Researcher: Which surface of the target does this nanobody cover? The target is an antirepressor protein C-terminal domain-containing protein from a termite gut metagenome, possibly just one domain of it.

Target sequence: METGITLQQMDALKCAIGYRPYRVENGIHVSTRNWCGYRQEMPFWEDLVVKGYATKRLHRLFNETVYSLSESGIKYLENVLSVKIKIS

Starting nanobody: QVQLVESGGGLVQAGGSLRLSCAASGASSRIYVFTWFRQAPGKEREFVAAVGENGGRTTYLPSVKGRFTISRDNAKNTVYLQMSSLKPEDTAVYYCGGEAIDSSLGGGFSYYWGQGTQVTVSS

Backbone model:
Amino acid sequence: METGITLQQMDALKCAIGYRPYRVENGIHVSTRNWCGYRQEMPFWEDLVVKGYATKRLHRLFNETVYSLSESGIKYLENVLSVKIKIS
Amino acid sequence: QVQLVESGGGLVQAGGSLRLSCAASGASSRIYVFTWFRQAPGKEREFVAAVGENGGRTTYLPSVKGRFTISRDNAKNTVYLQMSSLKPEDTAVYYCGGEAIDSSLGGGFSYYWGQGTQVTVSS
């Protein structure tokens, strides 16, 4: 597994999918979101995009940059947290 | 698969008010951005208002700004459009739209539409 992300970046990945430890059942976390939106590009998310753990898009209605975990980012988070993450 | 259902349309006199509602349901029903559009006969569909995920970010068509207010209730997964000072030119079918994640696209968004609700403003 690739390494080298900060605690801020780890928290961002968890936040984007609404991760809560108490919602893990039978080793599975079911997430109903995969986004964080900002009014500008955020260097810590841009680094996650460069590393392949995130994707980004411009949301034109609010003029904001929206970041989401890529498939690789989800697998990275699953490995670190020892859970399966189901994006539903 | 998200389903959006609008309600609250009807006939109202000019200067009057209506409140439209749109409820989202489905297995992945958390909506990133709710949007209202409208379409009058013979015209293209027109953006009216949008509200972001926490309800704080909004944007409006200039001609309705100050008269319409968009809001959302995340517990009910519902968006509202409070329309005041209605004018005959506001007559249209109003459609609710919502952006939700599509797990089959690796976290990409799909856009969902409701069936629409008729608003008619008489002079």
């Amino acid at each position: 597994m690739e390494t080298g992300i900060t605690l801020q970046q780890m928290d961002a990945l968890k936040c984007a999918i609404g991760y809560r430890p108490y919602r893990v059942e039978n080793g599975i976390h079911v997430s109903t979101r995969n986004w964080c939106g900002y009014r500008q590009e955020m260097p810590f998310w841009e680094d996650l995009v460069v590393k392949g753990y995130a994707t980004k898009r411009l949301h034109r209605l609010f003029n904001e940059t929206v970041y989401s975990l890529s498939e690789s980012g989800i697998k990275y988070l699953e490995n670190v947290l020892s859970v399966k993450i189901k994006i539903s | 698969q998200v389903q959006l259902v609008e309600s609250g349309g009807g006939l109202v006199q000019a200067g009057g008010s209506l409140r439209l509602s749109c409820a989202a349901s489905g297995a992945s029903s958390r909506i990133y951005v709710f949007t209202w559009f409208r379409q009058a006969p013979g015209k293209e569909r027109e953006f009216v208002a949008a509200v972001g995920e926490n309800g704080g970010r909004t944007t409006y068509l200039p001609s309705v700004k100050g008269r319409f207010t968009i809001s959302r209730d995340n517990a009910k997964n519902t968006v509202y459009l409070q329309m005041s000072s209605l004018k005959p030119e506001d007559t249209a079918v109003y459609y609710c739209g919502g952006e939700a994640i599509d797990s089959s696209l690796g976290g990409g968004f799909s856009y969902y539409w409701g069936q629409g609700t008729q608003v008619t403003v008489s002079s």

Modeller: It covers a patch of strands and neighbouring loops. The target's strands present Arg57, His59, Glu64 and Val66, and its loops present Arg33, Trp35, Leu61 and Phe62. The structures are predictions, and every verdict on binding is computed from them rather than measured. Numbering runs sequentially along each chain, with no antibody scheme. Each mutation is made in the binder and compared with the parent, the best design so far.

Researcher: Suppose Ile31Asn were present in CDR1. Would the nanobody become a poorer binder?

Modeller: Yes, a poorer one is predicted. Ile31 only grazes the target's Trp35, yet the asparagine design has no reliable docking arrangement. So faint a contact hardly explains that; perhaps a nonpolar residue here helps shape the loop.

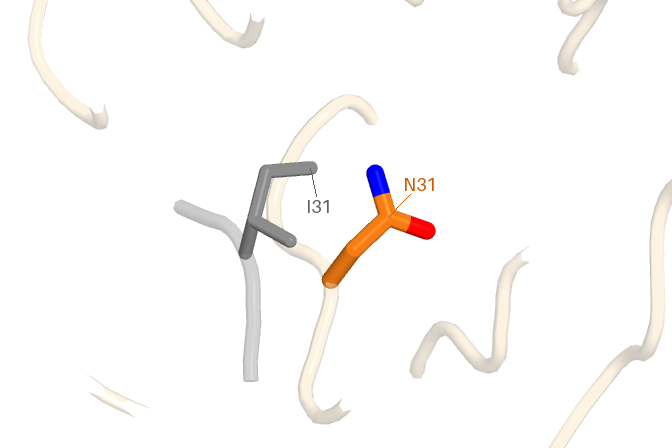
Ile31Asn, with the old side chain gray and the new one orange; target residues are blue in these close-ups, but none is near enough here. The close-ups each come from a single predicted structure, whose polar contacts are dashed; a bond that most other predictions lack is treated as absent in the text.

Researcher: Is Ser28Ala, also in CDR1, expected to enhance or reduce affinity?

Modeller: It is expected to do neither. Serine brushes the target's Ser88, and alanine brushes both Ser88 and Thr32. Elsewhere, the binder's Arg57 gains a hydrogen bond to the backbone of target Phe62. The hydroxyl seems dispensable, but with no net gain the parent stays.

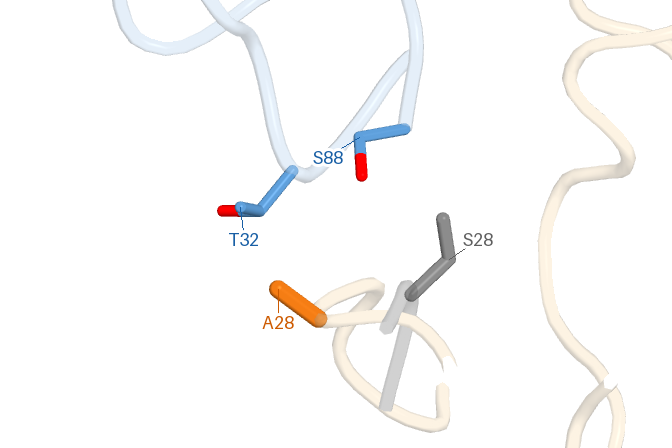
Ser28Ala beside target Thr32 and Ser88.

Researcher: Is the CDR3 variant Glu99Leu worse at binding than the parent?

Modeller: Yes, it is predicted to be far worse. Glu99 forms a salt bridge with the target's Arg57, and both hydrogen-bonds to and rests against its His59. With leucine, the binder cannot be placed with confidence. Leucine is similar in size but offers neither charge nor a hydrogen-bond acceptor, which probably accounts for the loss.

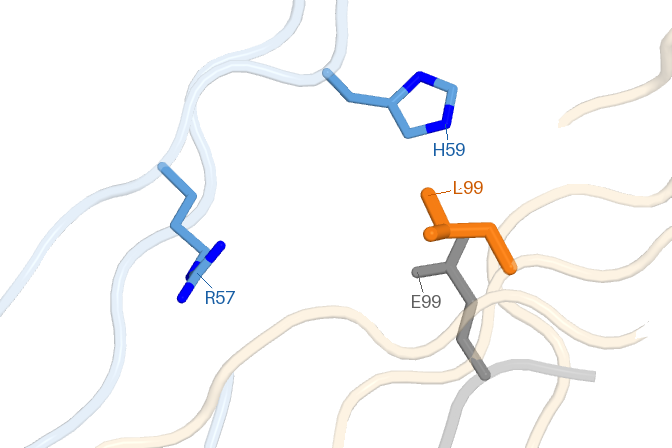
Phe-free of charge or not, Glu99Leu is shown with target Arg57 and His59.

Researcher: Suppose CDR3 carried Phe109Val. Would binding suffer?

Modeller: Yes, severely, according to the prediction. Phe109 lies against the target's Trp35, Arg57 and Val66, whereas the valine design finds no dependable fit. Valine is hydrophobic too, but it is short and branches next to the backbone, so it may not reach that surface.

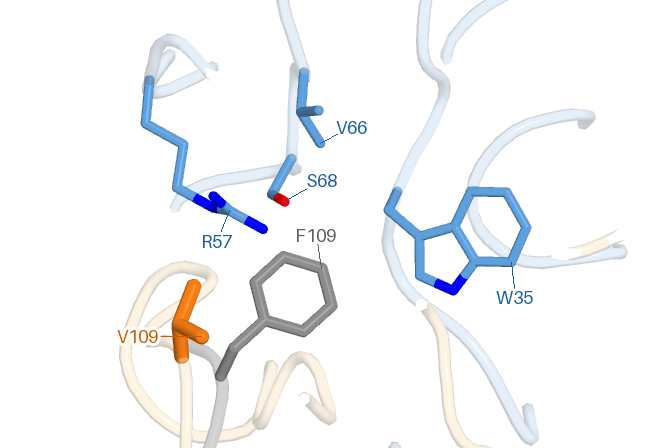
Phe109Val with target Trp35, Arg57, Val66 and Ser68.

Researcher: Would Gly52Phe in CDR2 be expected to raise or lower affinity?

Modeller: To lower it greatly. Gly52 just skims the target's Phe62, and with phenylalanine no convincing complex emerges. Pairing aromatic rings can be favorable, but there is probably too little room for such a bulky, rigid group.

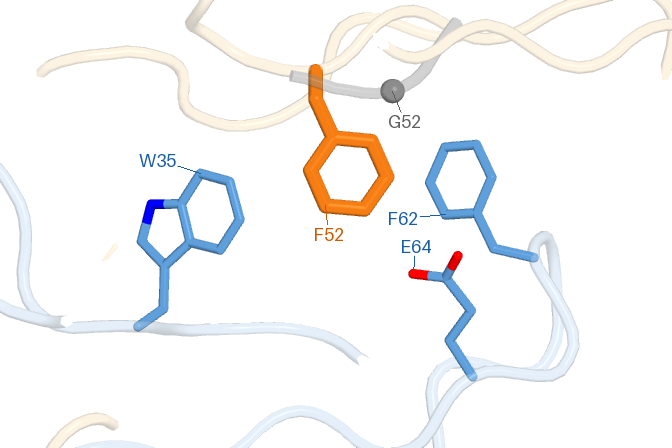
Gly52Phe near target Trp35, Phe62 and Glu64.

Researcher: Does Tyr32Val in CDR1 bind less well than the parent?

Modeller: Yes, much less well in the prediction. Tyr32 nestles against the target's Trp35, His59 and Val66 and hydrogen-bonds to its Glu64. Valine leaves the binding position uncertain. It removes both the broad ring and the hydroxyl, so this design cannot tell us which matters more.

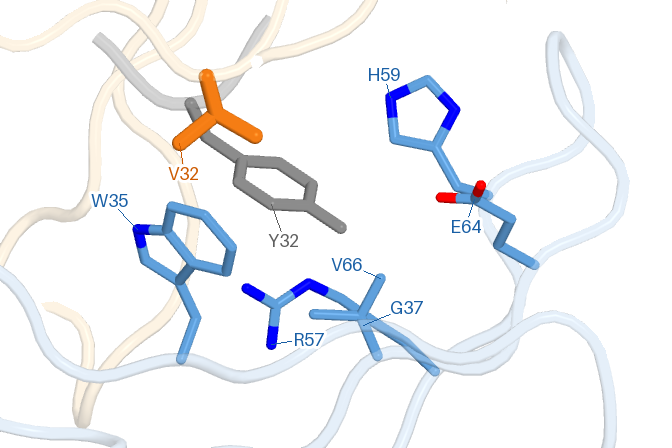
Tyr32Val among target Trp35, Gly37, Arg57, His59, Glu64 and Val66.

Researcher: If Gly107Leu were present in CDR3, would this be a poorer binder?

Modeller: No, it is predicted to be about as good as before. Glycine lightly touches the target's Asn34 and Ser68. Leucine reaches its Ser70, Glu71 and Ile87, but the binder's Phe109 loses contact with target Val66. The gain and loss may cancel, and the parent stays.

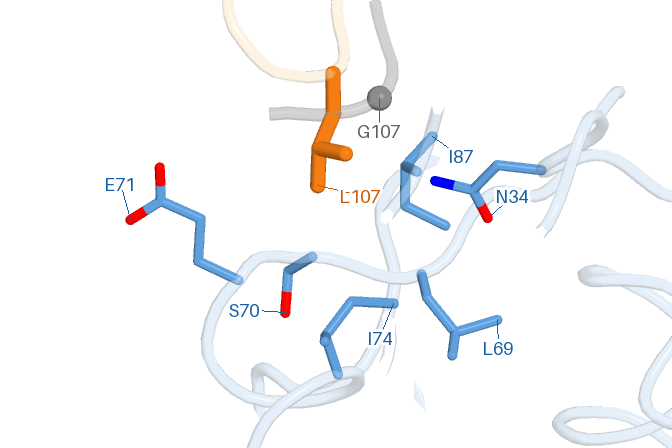
Gly107Leu with target Asn34, Leu69, Ser70, Glu71, Ile74 and Ile87.

Researcher: Is Ile101Val in CDR3 expected to be affinity-enhancing or affinity-reducing?

Modeller: It is expected to be enhancing, and this design becomes the parent. Both side chains sit against the target's Arg33, Asn34, Trp35 and Ile87, so the contacts don't explain the gain. Valine keeps the branched, nonpolar shape with one carbon fewer and may settle in more comfortably.

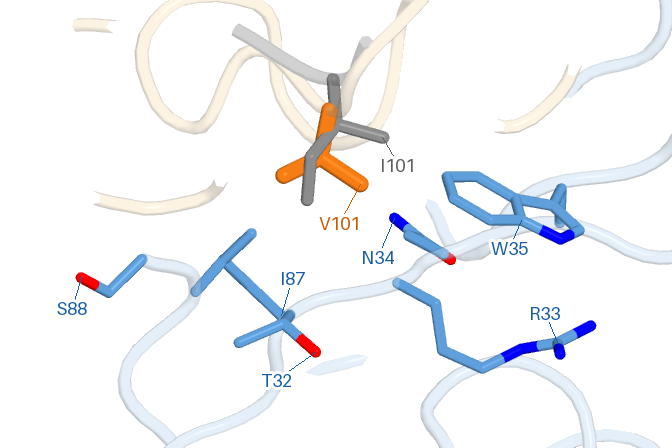
Ile101Val with target Thr32, Arg33, Asn34, Trp35, Ile87 and Ser88.

Researcher: Is the Gly52Asn variant worse at binding than this new parent?

Modeller: No, it is predicted to be better, and it is carried forward. Asparagine presses against the target's Phe62, which glycine only skimmed, and the binder's Ala50 joins in. The binder's Arg57 now meets target Arg39, despite their like charges, while the binder's Tyr111 loses a hydrogen bond to target Arg57. Given the phenylalanine result, I infer a gap that a modest side chain fills and a large ring overfills.

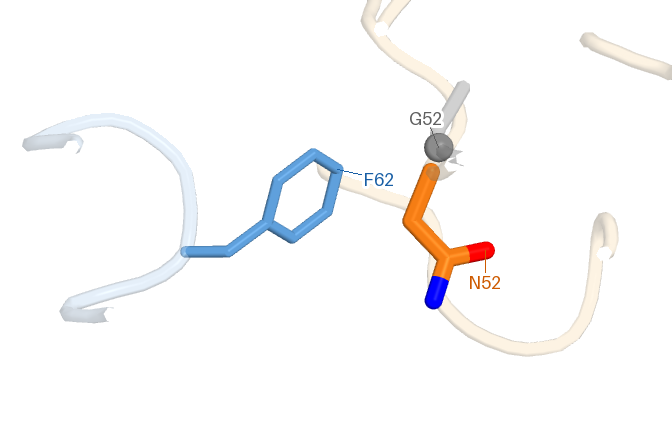
Gly52Asn beside target Phe62.

Researcher: Suppose Asp102Trp were added in CDR3. Would binding weaken?

Modeller: Yes, it is predicted to weaken. Neither residue keeps a stable contact with the target. However, the backbone of the binder's Gly107 loses its hydrogen bond to target Asn34, and the binder's Arg30 no longer sits close to the like charge of target Arg33. The harm may be indirect, through a change in the shape of CDR3.

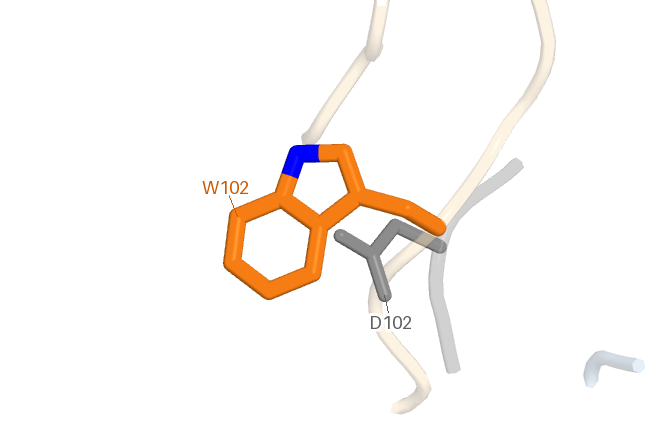
Asp102Trp, with no target residue near enough to be drawn.

Researcher: Which way is Ile31Val expected to move affinity?

Modeller: Neither way, so the parent stays. Valine grazes the target's Trp35 just as isoleucine does. Alongside the asparagine result, this suggests that a branched, nonpolar side chain matters more here than its exact length.

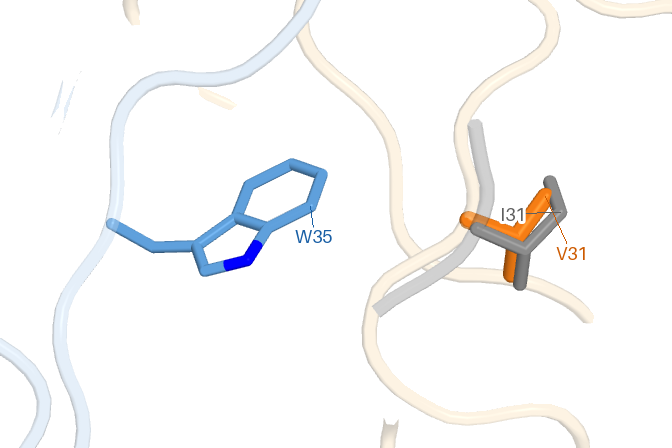
Ile31Val beside target Trp35.

Researcher: Is Glu99Trp a worse binder than the parent?

Modeller: Yes, far worse by prediction, and no trustworthy complex forms. Tryptophan cannot reproduce glutamate's salt bridge to target Arg57 or accept a hydrogen bond from target His59 as a carboxylate can. Since leucine also fares badly, the missing carboxylate is a likelier common cause than bulk.

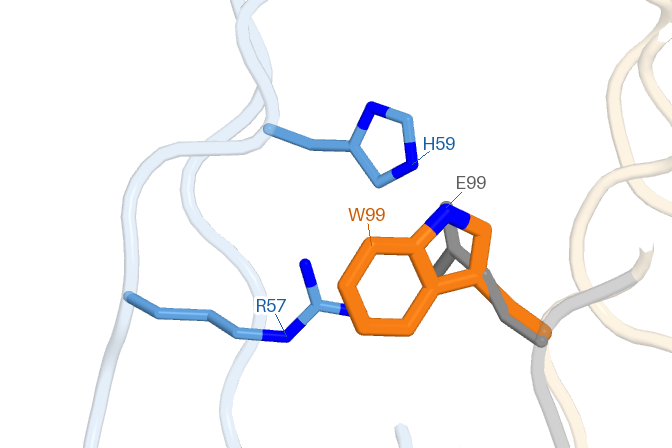
Glu99Trp laid onto the parent's pose, with target Arg57 and His59.

Researcher: Suppose the binder had Tyr32His. Would it bind more poorly?

Modeller: Yes, much more poorly, the prediction says, with no well-defined placement. Histidine keeps an aromatic ring, but a smaller, more polar one. It probably cannot cover the target's Trp35, His59 and Val66 while also reaching its Glu64, as tyrosine does. Valine would fall short in the same way.

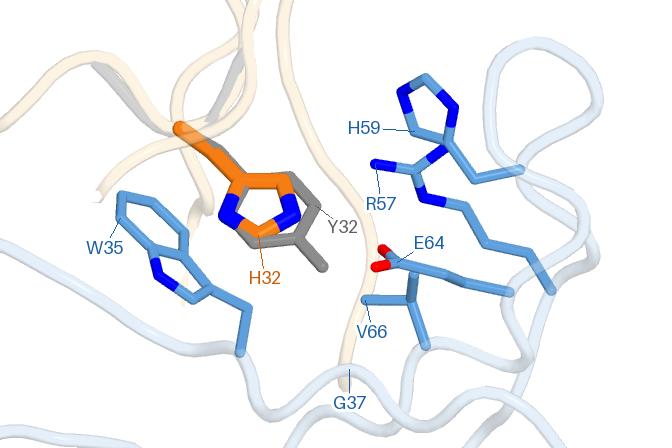
Tyr32His laid onto the parent's pose, with target Trp35, Gly37, Arg57, His59, Glu64 and Val66.

Researcher: Is Arg30Glu in CDR1 expected to enhance or reduce affinity?

Modeller: To enhance it, and this design becomes the parent. Arg30 leans on the target's Arg33 and Trp35, putting positive charge beside positive charge. Glutamate keeps that packing, forms a salt bridge with Arg33 and hydrogen-bonds to target Thr32. Turning repulsion into attraction is the likely source of the gain.

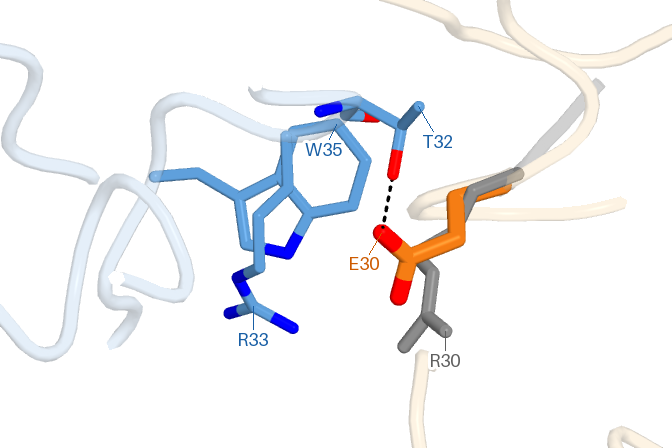
Arg30Glu with target Thr32, Arg33 and Trp35.

Researcher: On this parent, does Ile31Asn make binding worse?

Modeller: Yes, it is predicted to be far worse. Isoleucine still makes only glancing contact with target Trp35, and asparagine again leaves the docking unresolved. With valine tolerated, I suspect the nonpolar side chain supports CDR1 so that its neighbours, Glu30 and Tyr32, can meet the target.

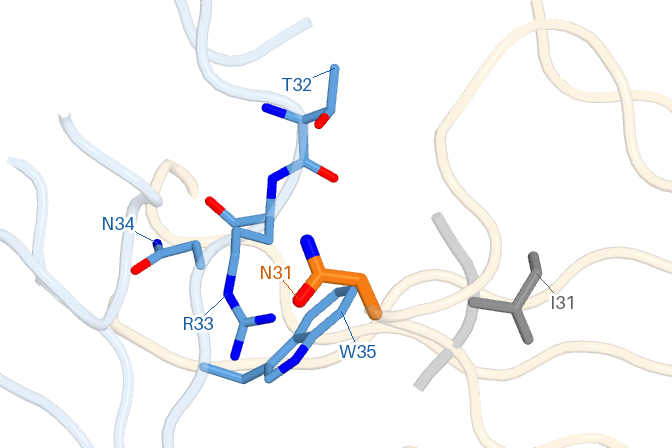
Ile31Asn laid onto the parent's pose, with target Thr32, Arg33, Asn34 and Trp35.

Researcher: Suppose Val33Arg were present in CDR1. Would the binder be poorer?

Modeller: Yes, a much poorer one is predicted. Val33 tucks against the target's His59 and Phe62, and the arginine design has no credible bound arrangement. A long, charged side chain probably crowds that spot and may also be repelled by the target's Arg57.

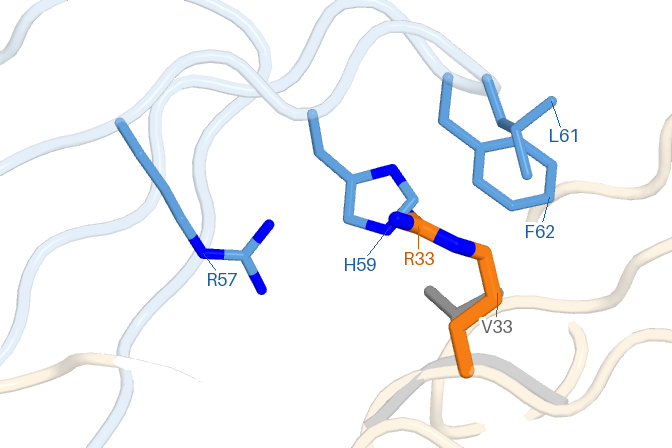
Val33Arg laid onto the parent's pose, with target Arg57, His59, Leu61 and Phe62.

Researcher: Is Phe109Leu expected to strengthen or weaken binding?

Modeller: Neither, and the parent is kept. Leucine holds on to the target's Trp35 but gives up phenylalanine's contacts with its Arg57 and Val66. An aromatic ring therefore seems unnecessary. Leucine's longer reach may explain why it does better than valine, although valine was assessed on an earlier parent.

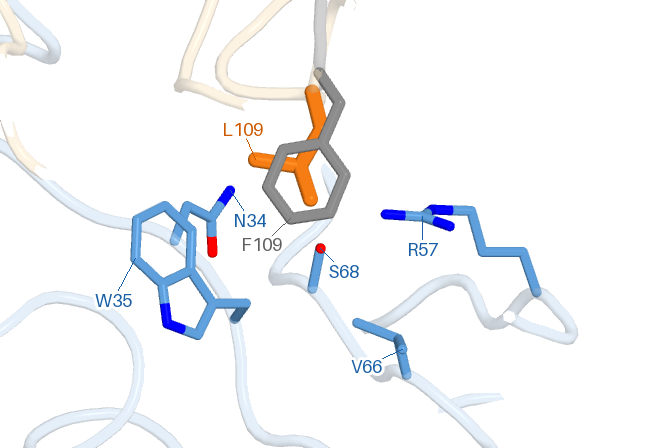
Phe109Leu with target Asn34, Trp35, Arg57, Val66 and Ser68.

Researcher: Is the Phe109Tyr variant worse than the parent?

Modeller: No, it is predicted to be equivalent, so phenylalanine stays. Tyrosine rests on the target's Arg57 but no longer on its Trp35 or Val66. Leucine and tyrosine keep different partners, which suggests that filling enough space matters more than any single contact.

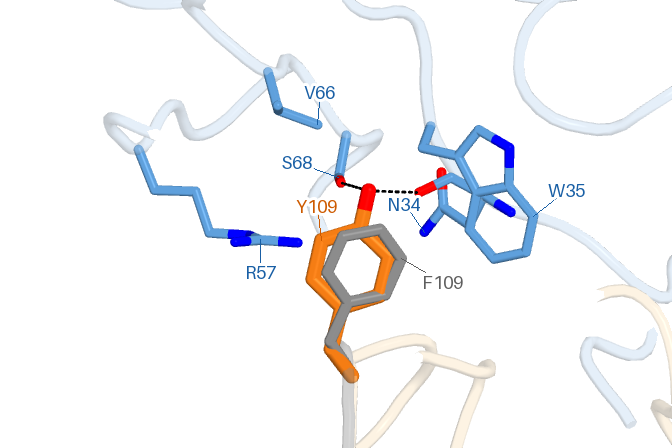
Phe109Tyr with target Asn34, Trp35, Arg57, Val66 and Ser68.

Researcher: With Gly106His in CDR3, would the nanobody become a poorer binder?

Modeller: No, it is expected to be about as good as before, and the mutation is not kept. Glycine brushes the target's Ile74, while histidine lies against its Glu71. Meanwhile the binder's Glu53 stops packing against target Trp35. As at position 107, contact seems to be traded rather than added.

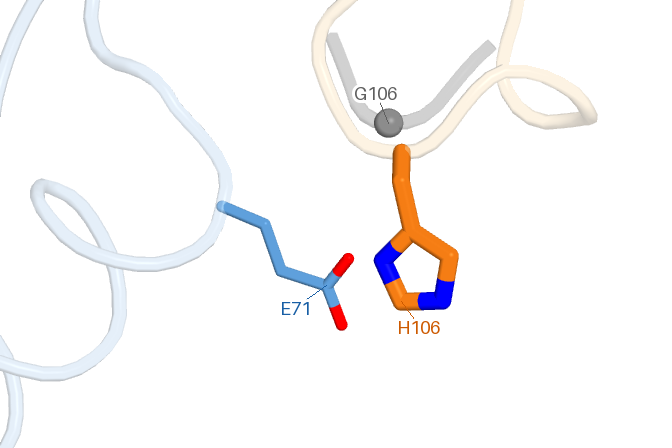
Gly106His beside target Glu71.

Researcher: Which design comes out best overall?

Modeller: The one carrying Arg30Glu/Gly52Asn/Ile101Val. It is predicted to bind far better than the starting nanobody, though confidence in its interface is only moderate.

Final sequence: QVQLVESGGGLVQAGGSLRLSCAASGASSEIYVFTWFRQAPGKEREFVAAVNENGGRTTYLPSVKGRFTISRDNAKNTVYLQMSSLKPEDTAVYYCGGEAVDSSLGGGFSYYWGQGTQVTVSS

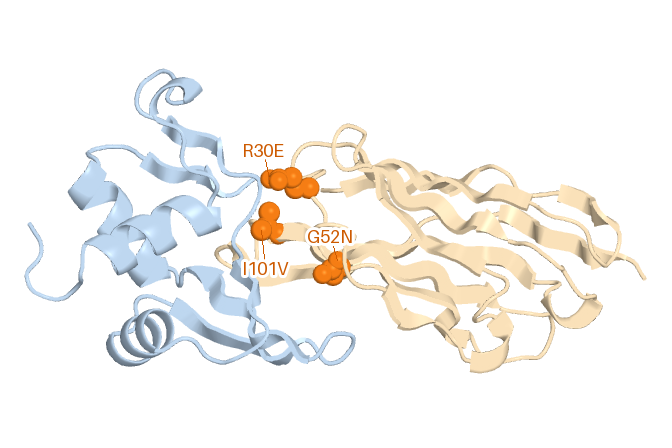
The whole final complex, with the target pale blue, the binder pale orange and the side chains that differ from the start as orange spheres.

Researcher: So what does this target want from a binder?

Modeller: The predictions favor acidic side chains facing the target's Arg33 and Arg57, supplied by the binder's Glu30 and Glu53 for the former and Glu99 for the latter. Around target Trp35, they favor the binder's Tyr32, which also reaches target Glu64, a compact valine at 101, and phenylalanine, leucine or tyrosine at 109. Target Phe62 suits modest side chains such as the binder's Val33 and Asn52. Binder position 31 does best with isoleucine or valine, despite its slight contact.

In the binder, the predictions argue against losing the carboxylate at 99, shrinking Tyr32, or using valine at 109 or asparagine at 31. They also disfavor arginine at 30 or 33 and bulky aromatics at 52 or 102. The larger side chains tried at 106 and 107 reach new target surface but bring no predicted gain.